The surface of holo-[acyl-carrier-protein] synthase from Mycoplasmatota that this binder covers runs from an N-terminal helix, across several largely hydrophobic strands, to a group of helices bearing aromatic and basic side chains. The binder has 91 residues and meets it mainly through two helices. Every structure and binding outcome here comes from computation, not experiment.

Target sequence: MDDTIKRVFYRQSKSSRRKHMNGLGVDIVRISRFGNLILESKKYRKILSDPETEIFERLTKPERRMEFLAGRFAAKEAIFKALSKTGENFTFPEISVLGDATGALEVTFARETKLRVLVSISHSEENAVAVAVLN

Starting binder: SSSSSFSSFSSSSFSSDDEDYKELVSLASVLGELQELAEKYLEPIKAKNRKLFDYYQKAFEKFLKDNEEDLDKLAKLDDAEHDEVLKELSS

Here is the predicted structure of the unmutated complex.
Amino acid sequence: MDDTIKRVFYRQSKSSRRKHMNGLGVDIVRISRFGNLILESKKYRKILSDPETEIFERLTKPERRMEFLAGRFAAKEAIFKALSKTGENFTFPEISVLGDATGALEVTFARETKLRVLVSISHSEENAVAVAVLN
Amino acid sequence: SSSSSFSSFSSSSFSSDDEDYKELVSLASVLGELQELAEKYLEPIKAKNRKLFDYYQKAFEKFLKDNEEDLDKLAKLDDAEHDEVLKELSS
């Protein structure tokens, strides 16, 4: 089967009008893709902000490190998609996704902005899934 | 916008194309359900409602478990884009 046709259909489905929420992003990424990155600081620091890196480097189990990295990658892809019509261009290290006092994830940006983004990350055994909404 | 002329006869409607089409429709449905669940799930975060957050957290986790095969297929459809992003980060 031609994977190109599946990719075109999938992209059209992802851009289908979800009420035209004006800033909804979803990303799904396989956790195993990050196995080669969890030990390479120069590489994972290109995904993680400095505060996220501090949390990541305290994780000791490879599975947890892969889940964290995959989750933050998926979250930042979803955030990027949610912001796509705003004209804003943040790099991955400029975006921080951290738990607040309630345990909910809070999105902050290294440059001042009035943008407010809500994000959720969860995972199955094999995939990290993130959803982001521009508030 | 306007769909190009609709052709009820599509040469891509071989029996193989029928199975591919059914798979794509199923994956689009799962993606749509995920997007709907995401909207409901993020409302408790916005409202800082812990009980509602815990409720939808469980629903979200159950959805992922129940749909893992389709979610894995959806993730594979994005592999090329993810590879490109990861490759740029490695350079």

Each variant is built on and compared with the template, the best design so far.

## Variant 1

The substitutions are glutamate 23 to aspartate and leucine 74 to phenylalanine. Glu23 forms a salt bridge with target Lys6, and Leu74 lies against target Tyr10 and Ile28. Predicted affinity falls sharply, and the template stays. No reliable pose emerges; a shorter acid might miss the lysine, or the ring might crowd its site.

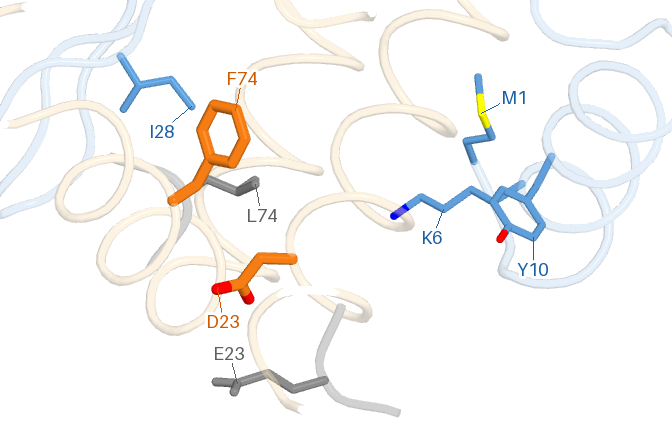
Leucine 74 to phenylalanine and glutamate 23 to aspartate near target Met1, Lys6, Tyr10 and Ile28, with old side chains gray, new ones orange and target residues blue. Each close-up shows one of several predicted models, with close polar atoms joined by dashes; the text follows the consensus of the predictions, so the two can differ.

## Variant 2

Here lysine 40 goes to glycine and serine 90 to phenylalanine. Lys40 has no lasting contact, while Ser90 touches target Lys43. The variant shows better predicted binding and becomes the template. Phe90 reaches target Leu37, Lys43, Lys46 and Ile47, whose aliphatic carbons suit a ring. That burial is the likelier cause, though Gly40, still without contacts, is not tested separately.

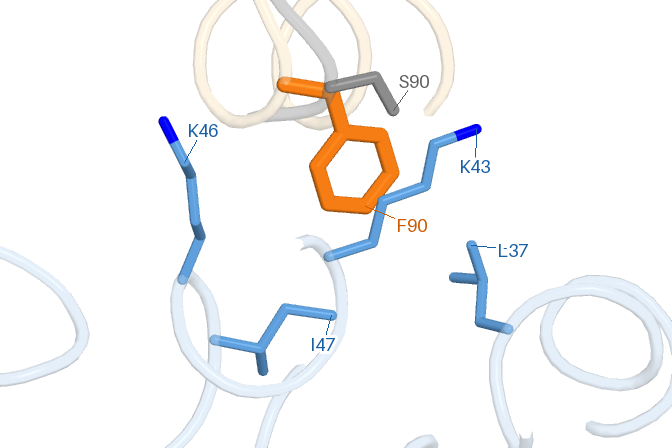
Serine 90 to phenylalanine, with target Leu37, Lys43, Lys46 and Ile47.

## Variant 3

The substitutions are leucine 64 to phenylalanine and valine 85 to proline. Leu64 rests on target Ser122, His123 and Val129, and Val85 on target Phe73 and Phe92. The pair is expected to weaken the complex greatly and is dropped. The binder cannot be placed reliably. Proline may disrupt the second helix, and the ring may be too bulky.

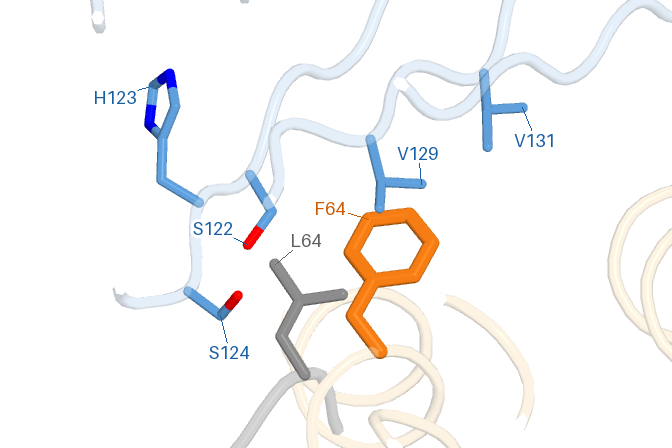
Leucine 64 to phenylalanine, with target Ser122, His123, Ser124, Val129 and Val131.

## Variant 4

This variant takes alanine 28 to isoleucine and glutamine 57 to histidine. Ala28 touches target Phe9, and Gln57 grazes target Ser120 and Ile121. Modelled affinity falls, so the template stands. Ile28 meets target Val8 instead, His57 holds no contact, and the shifted binder loses its links to target Met1 and Lys6. Added bulk may displace the first helix.

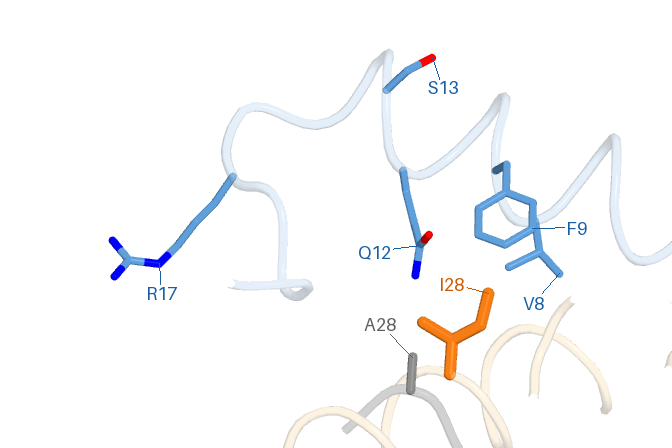
Alanine 28 to isoleucine, with target Val8, Phe9, Gln12, Ser13 and Arg17.

## Variant 5

The substitutions are serine 2 to asparagine and alanine 75 to isoleucine. Ser2 brushes target Ser16, while Ala75 sits against target Ile28 and Arg30. The variant shows far poorer predicted binding and is discarded. No dependable pose results, possibly because position 75 lacks room for a branched side chain.

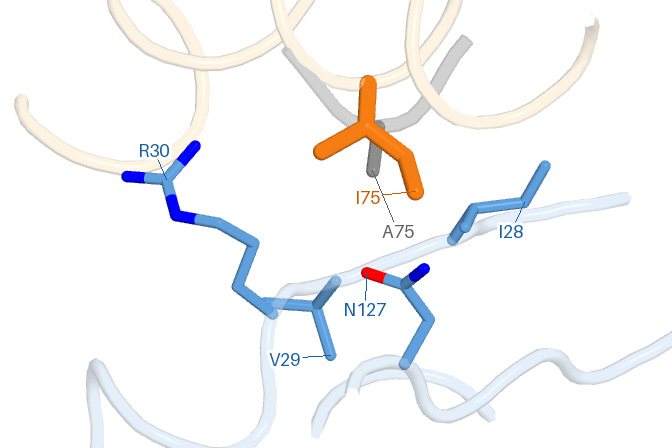
Alanine 75 to isoleucine, with target Ile28, Val29, Arg30 and Asn127.

## Variant 6

Here glutamine 35 goes to methionine and leucine 64 to isoleucine. Gln35 hydrogen-bonds to the backbone of target Lys14 and touches target Arg17; Leu64 contacts target Ser122, His123 and Val129. The pair is expected to strengthen the complex, and both substitutions carry forward.

In a shifted pose, Met35 lies on target Leu24 and Val26, and Ile64 on target Ser124 and Val129. Binder Tyr21 gains target Thr4, while the links to target Met1 and Lys6 go. Flexible, nonpolar methionine plausibly suits the hydrophobic strand, but neither substitution is isolated.

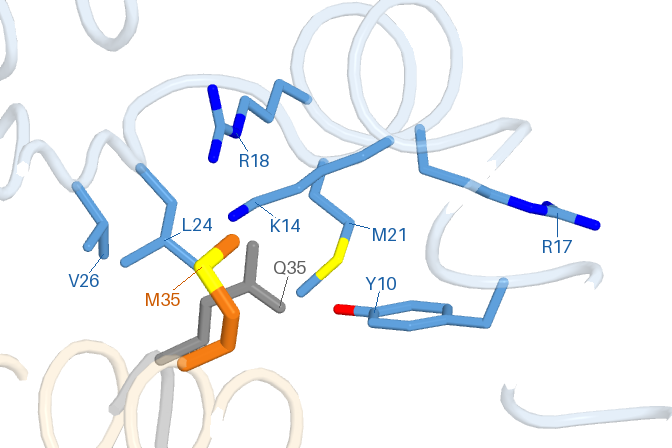
Glutamine 35 to methionine, with target Tyr10, Lys14, Arg17, Arg18, Met21, Leu24 and Val26.

## Variant 7

The substitutions are tyrosine 21 to phenylalanine and aspartate 79 to alanine. Tyr21 touches target Thr4, and Asp79 forms salt bridges with target Arg30 and Arg33. Computed affinity drops steeply, and the template is kept. The pose shifts, Phe21 loses its contact, and Ala79 retains only a backbone hydrogen bond to target Arg33. Leaving the arginines without their acidic partner is probably costly.

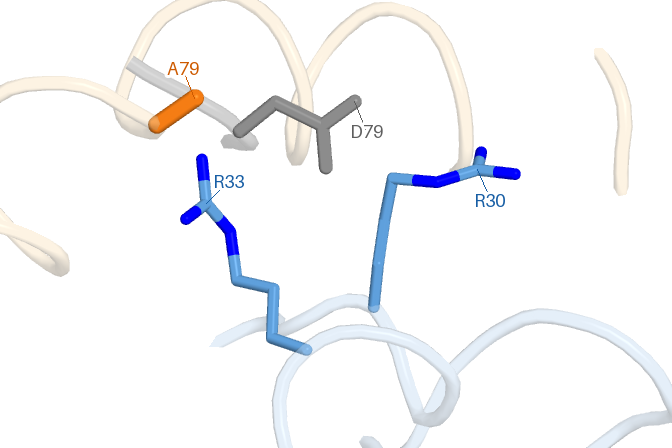
Aspartate 79 to alanine, with target Arg30 and Arg33.

## Variant 8

This variant takes glutamate 39 to arginine and aspartate 72 to glutamate. Glu39 skims target Leu24; Asp72 hydrogen-bonds to target Asn127, close to the like charge of target Glu126. Predicted binding is poorer, and neither is kept. Arg39 reaches target Met21, and Glu72 keeps both the bond and the repulsion. The shifted pose separates binder Tyr21 from target Thr4, but the cause is unclear.

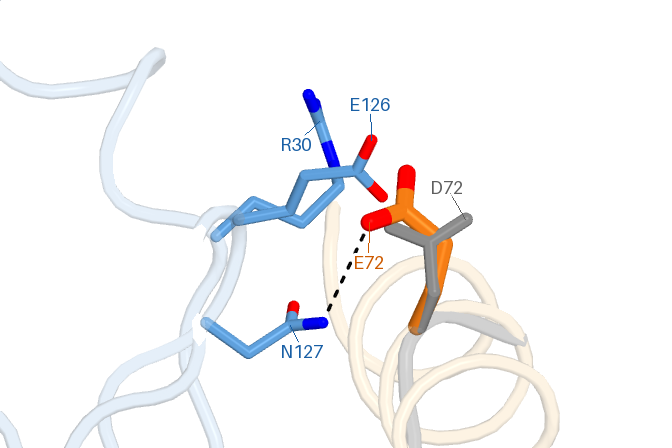
Aspartate 72 to glutamate, with target Arg30, Glu126 and Asn127.

## Variant 9

The substitutions are phenylalanine 9 to isoleucine and alanine 38 to glycine. Binder Phe9 has no stable contact, and Ala38 rests on target Val131. The pair is expected to weaken the complex considerably and is set aside. Ile9 just reaches target Met21, and Gly38 touches nothing steadily. As the pose shifts, binder Leu34 leaves target Val26 and Val129, though other hydrophobic contacts form. Glycine may loosen the first helix.

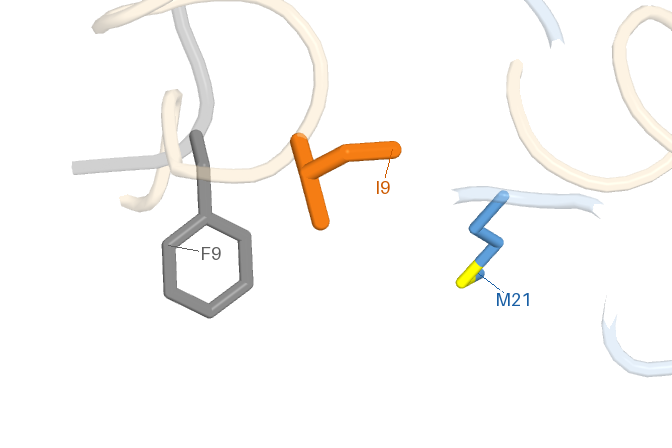
Phenylalanine 9 to isoleucine near target Met21, with the old binder laid onto the new pose.

## Variant 10

Here glutamate 39 goes to alanine and glutamate 61 to arginine. They lightly touch target Leu24 and Ser122, respectively. Predicted affinity falls, leaving the template in place. Ala39 grazes target Leu118 and Asn135, and Arg61 grazes target Ile121 and Ser122. The pose shifts, trading some contacts for others, and these do not explain the result.

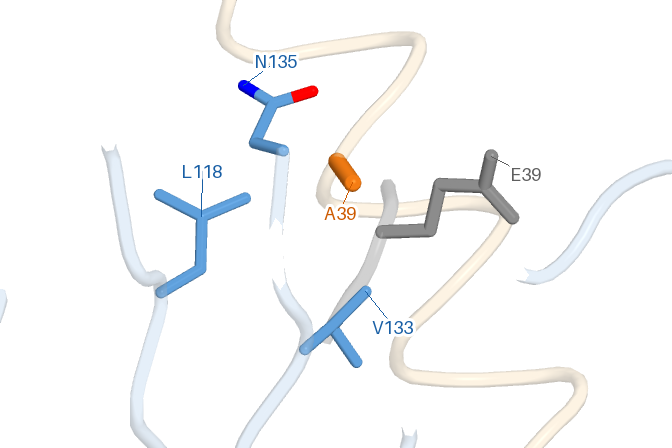
Glutamate 39 to alanine near target Leu118, Val133 and Asn135, with the old binder laid onto the new pose.

## Variant 11

The substitutions are leucine 24 to valine and glutamate 61 to glutamine. Binder Leu24 has no persistent contact, and Glu61 brushes target Ser122. The variant shows essentially unchanged predicted binding, so the template stays. Val24 meets target Lys6 and Phe9, perhaps offsetting the contact binder Tyr21 loses as the pose shifts. Gln61 still brushes target Ser122, suggesting that the negative charge is dispensable here.

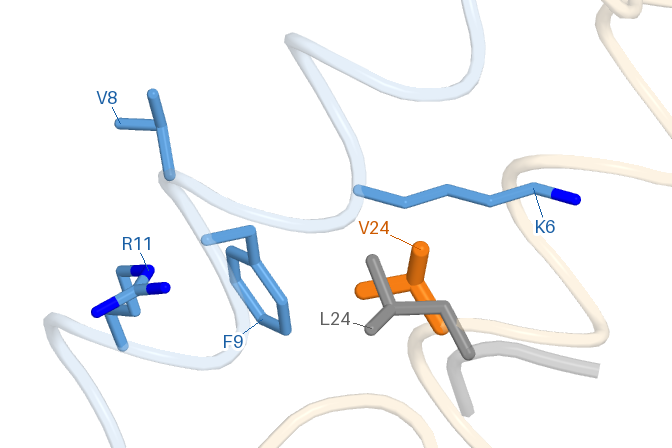
Leucine 24 to valine, with target Lys6, Val8, Phe9 and Arg11.

## Variant 12

This variant takes alanine 75 to glutamine and phenylalanine 90 to aspartate. Ala75 touches target Ile28, and Phe90 covers target Leu37, Lys43, Lys46 and Ile47. The pair is expected to weaken the complex severely and is dropped. No credible pose is found. Aspartate cannot replace the ring's nonpolar surface despite the nearby lysines, and position 75 may again be crowded.

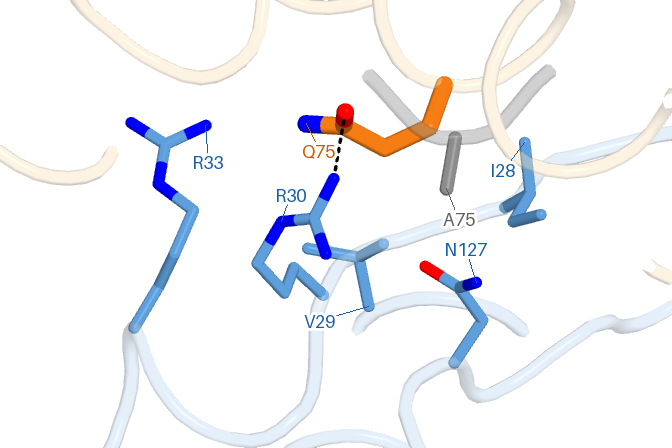
Alanine 75 to glutamine, with target Ile28, Val29, Arg30, Arg33 and Asn127.

## Variant 13

The substitutions are serine 29 to tyrosine and phenylalanine 60 to threonine. Ser29 makes no regular contact, whereas Phe60 spans target Ser120, Ile121, Ser122, Val129 and Val131. Modelled affinity falls sharply, and the template holds. The binder's placement becomes uncertain, probably because small, polar threonine cannot cover the strands as the ring does.

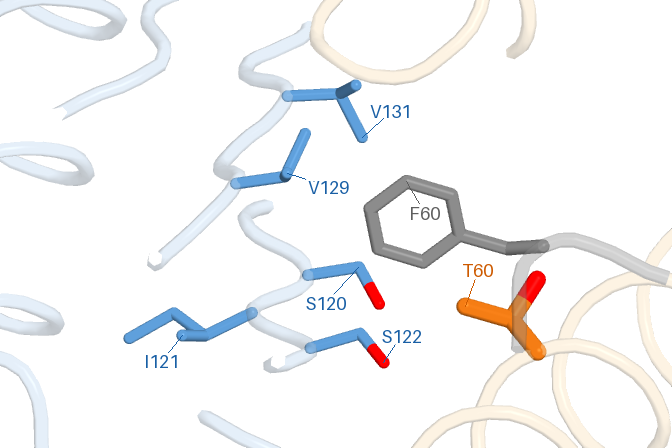
Phenylalanine 60 to threonine near target Ser120, Ile121, Ser122, Val129 and Val131, with the variant laid onto the earlier design's pose.

## Variant 14

Here leucine 89 goes to phenylalanine and phenylalanine 90 to glutamine. Leu89 contacts target Ile47 and Phe92, beside the patch that Phe90 fills. The variant shows poorer predicted binding and is not kept. In a shifted pose, Phe89 adds target Lys46 and Phe73, but Gln90 retains only target Leu37. A ring at 89 apparently does not compensate for losing the one at 90.

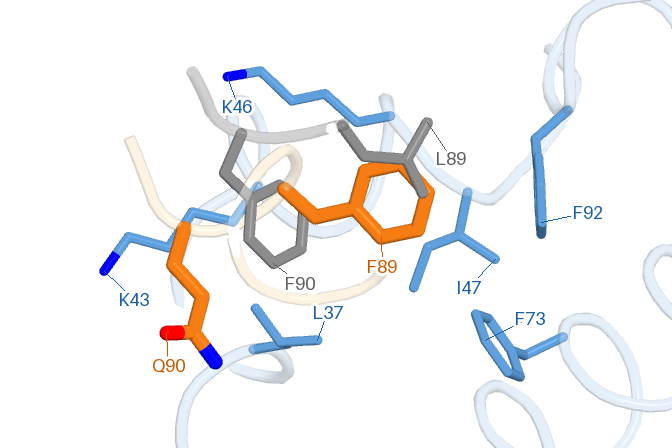
Leucine 89 to phenylalanine and phenylalanine 90 to glutamine, with target Leu37, Lys43, Lys46, Ile47, Phe73 and Phe92.

## Variant 15

The substitutions are valine 25 to isoleucine and leucine 86 to tyrosine. Val25 has no consistent contact, and Leu86 touches target Phe73. The pair is expected to strengthen the complex, and this variant becomes the template. Ile25 reaches target Val26, while Tyr86 lies against target Arg33, Phe34 and Phe73, good partners for an aromatic ring. The binder also adopts a different pose, so the gain may extend beyond either side chain.

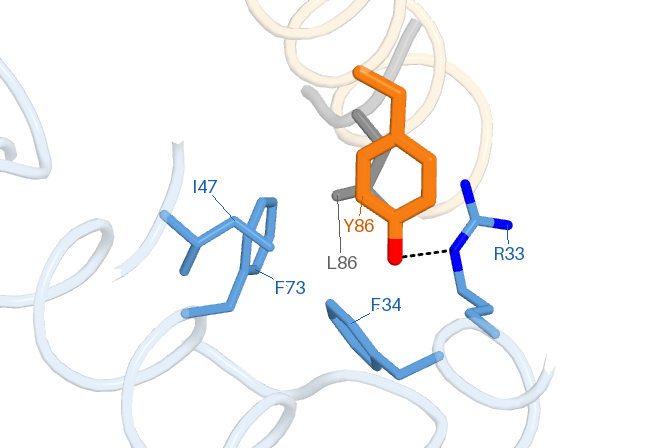
Leucine 86 to tyrosine, with target Arg33, Phe34, Ile47 and Phe73.

## Variant 16

This variant takes serine 2 to proline and glutamate 61 to lysine. Ser2 has no lasting contact, while Glu61 now rests on target Ser122 and hydrogen-bonds to the backbone of target His123. Computed affinity falls steeply, and the template stays. No trustworthy pose forms. Lysine, like arginine, lacks the side-chain hydrogen-bond acceptor that glutamate and glutamine share, which may matter, though Pro2 could also contribute.

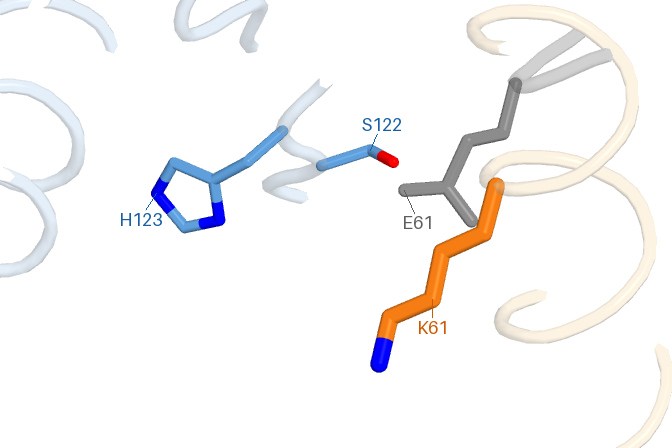
Glutamate 61 to lysine, with target Ser122 and His123.

## Variant 17

The substitutions are serine 11 to glutamate and alanine 38 to glycine. Neither old residue steadily touches the target in this template. The variant shows much poorer predicted binding and is discarded. The new residues make no steady contacts either, but binder Glu61 loses its bond to target His123. Glycine may again destabilize the helix, an indirect effect the contacts cannot establish.

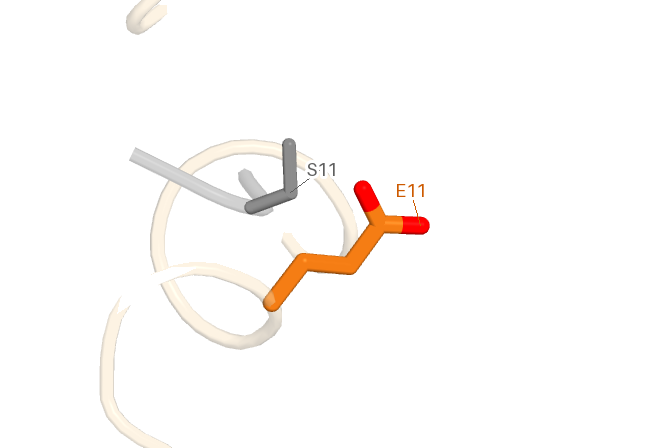
Serine 11 to glutamate, with the old binder laid onto the new pose and no target residue close enough to draw.

## Variant 18

Here tyrosine 41 goes to phenylalanine and leucine 71 to valine. Tyr41 has no stable contact, and Leu71 lies on target Ile28. The pair is expected to weaken the complex greatly and is dropped. Val71 keeps that contact, and Phe41 meets target Ser120. The shifted first helix gains contacts through binder Leu34 and Ala38, but binder Glu23 loses target Lys6, and binder Leu24 and Ile25 leave target Val26. These losses may outweigh the gains.

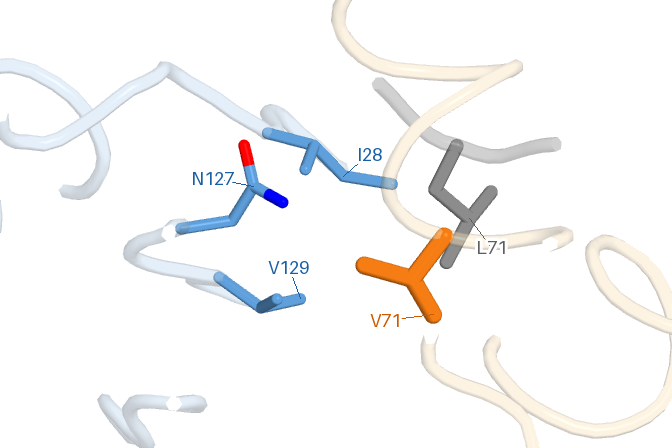
Leucine 71 to valine, with target Ile28, Asn127 and Val129.

## What the target wants

The best design is variant 15, carrying Ile25, Met35, Gly40, Ile64, Tyr86 and Phe90. Its predicted binding is far better than the starting binder's, and its interface is modelled with confidence.

Final binder: SSSSSFSSFSSSSFSSDDEDYKELISLASVLGELMELAEGYLEPIKAKNRKLFDYYQKAFEKFIKDNEEDLDKLAKLDDAEHDEVYKELFS

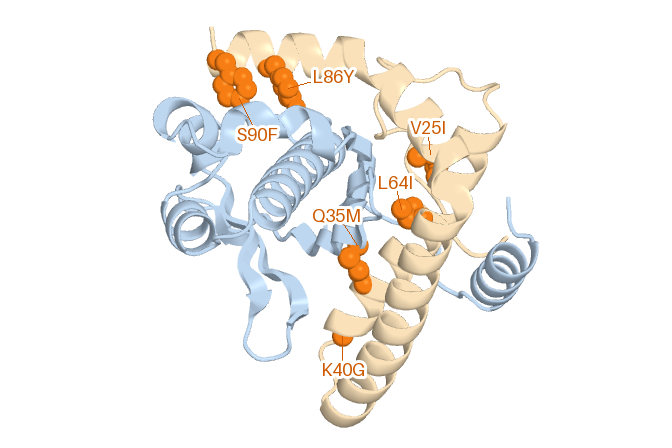
The final complex, with the target pale blue, the binder pale orange and side chains that differ from the start as orange spheres.

Because substitutions come in pairs, single-position preferences remain inferences. The predictions favor aromatic rings at binder positions 86 and 90, against the helical patch around target Phe34, Leu37, Ile47 and Phe73, and at 60, over target Val129 and Val131. They favor aliphatic side chains on the strands: Ile25 on target Val26, Ile64 on target Val129, and Met35, which in the final pose spans target Leu118 to Ser120 and Val131.

Among polar positions, the predictions favor an acid at binder 79, facing target Arg30 and Arg33, and a hydrogen-bond acceptor at 61, near the backbone of target His123. They disfavor enlarging binder Ala75, putting polar residues at 60 or 90, making 61 basic, and placing glycine at 38 or proline at 85 within the helices.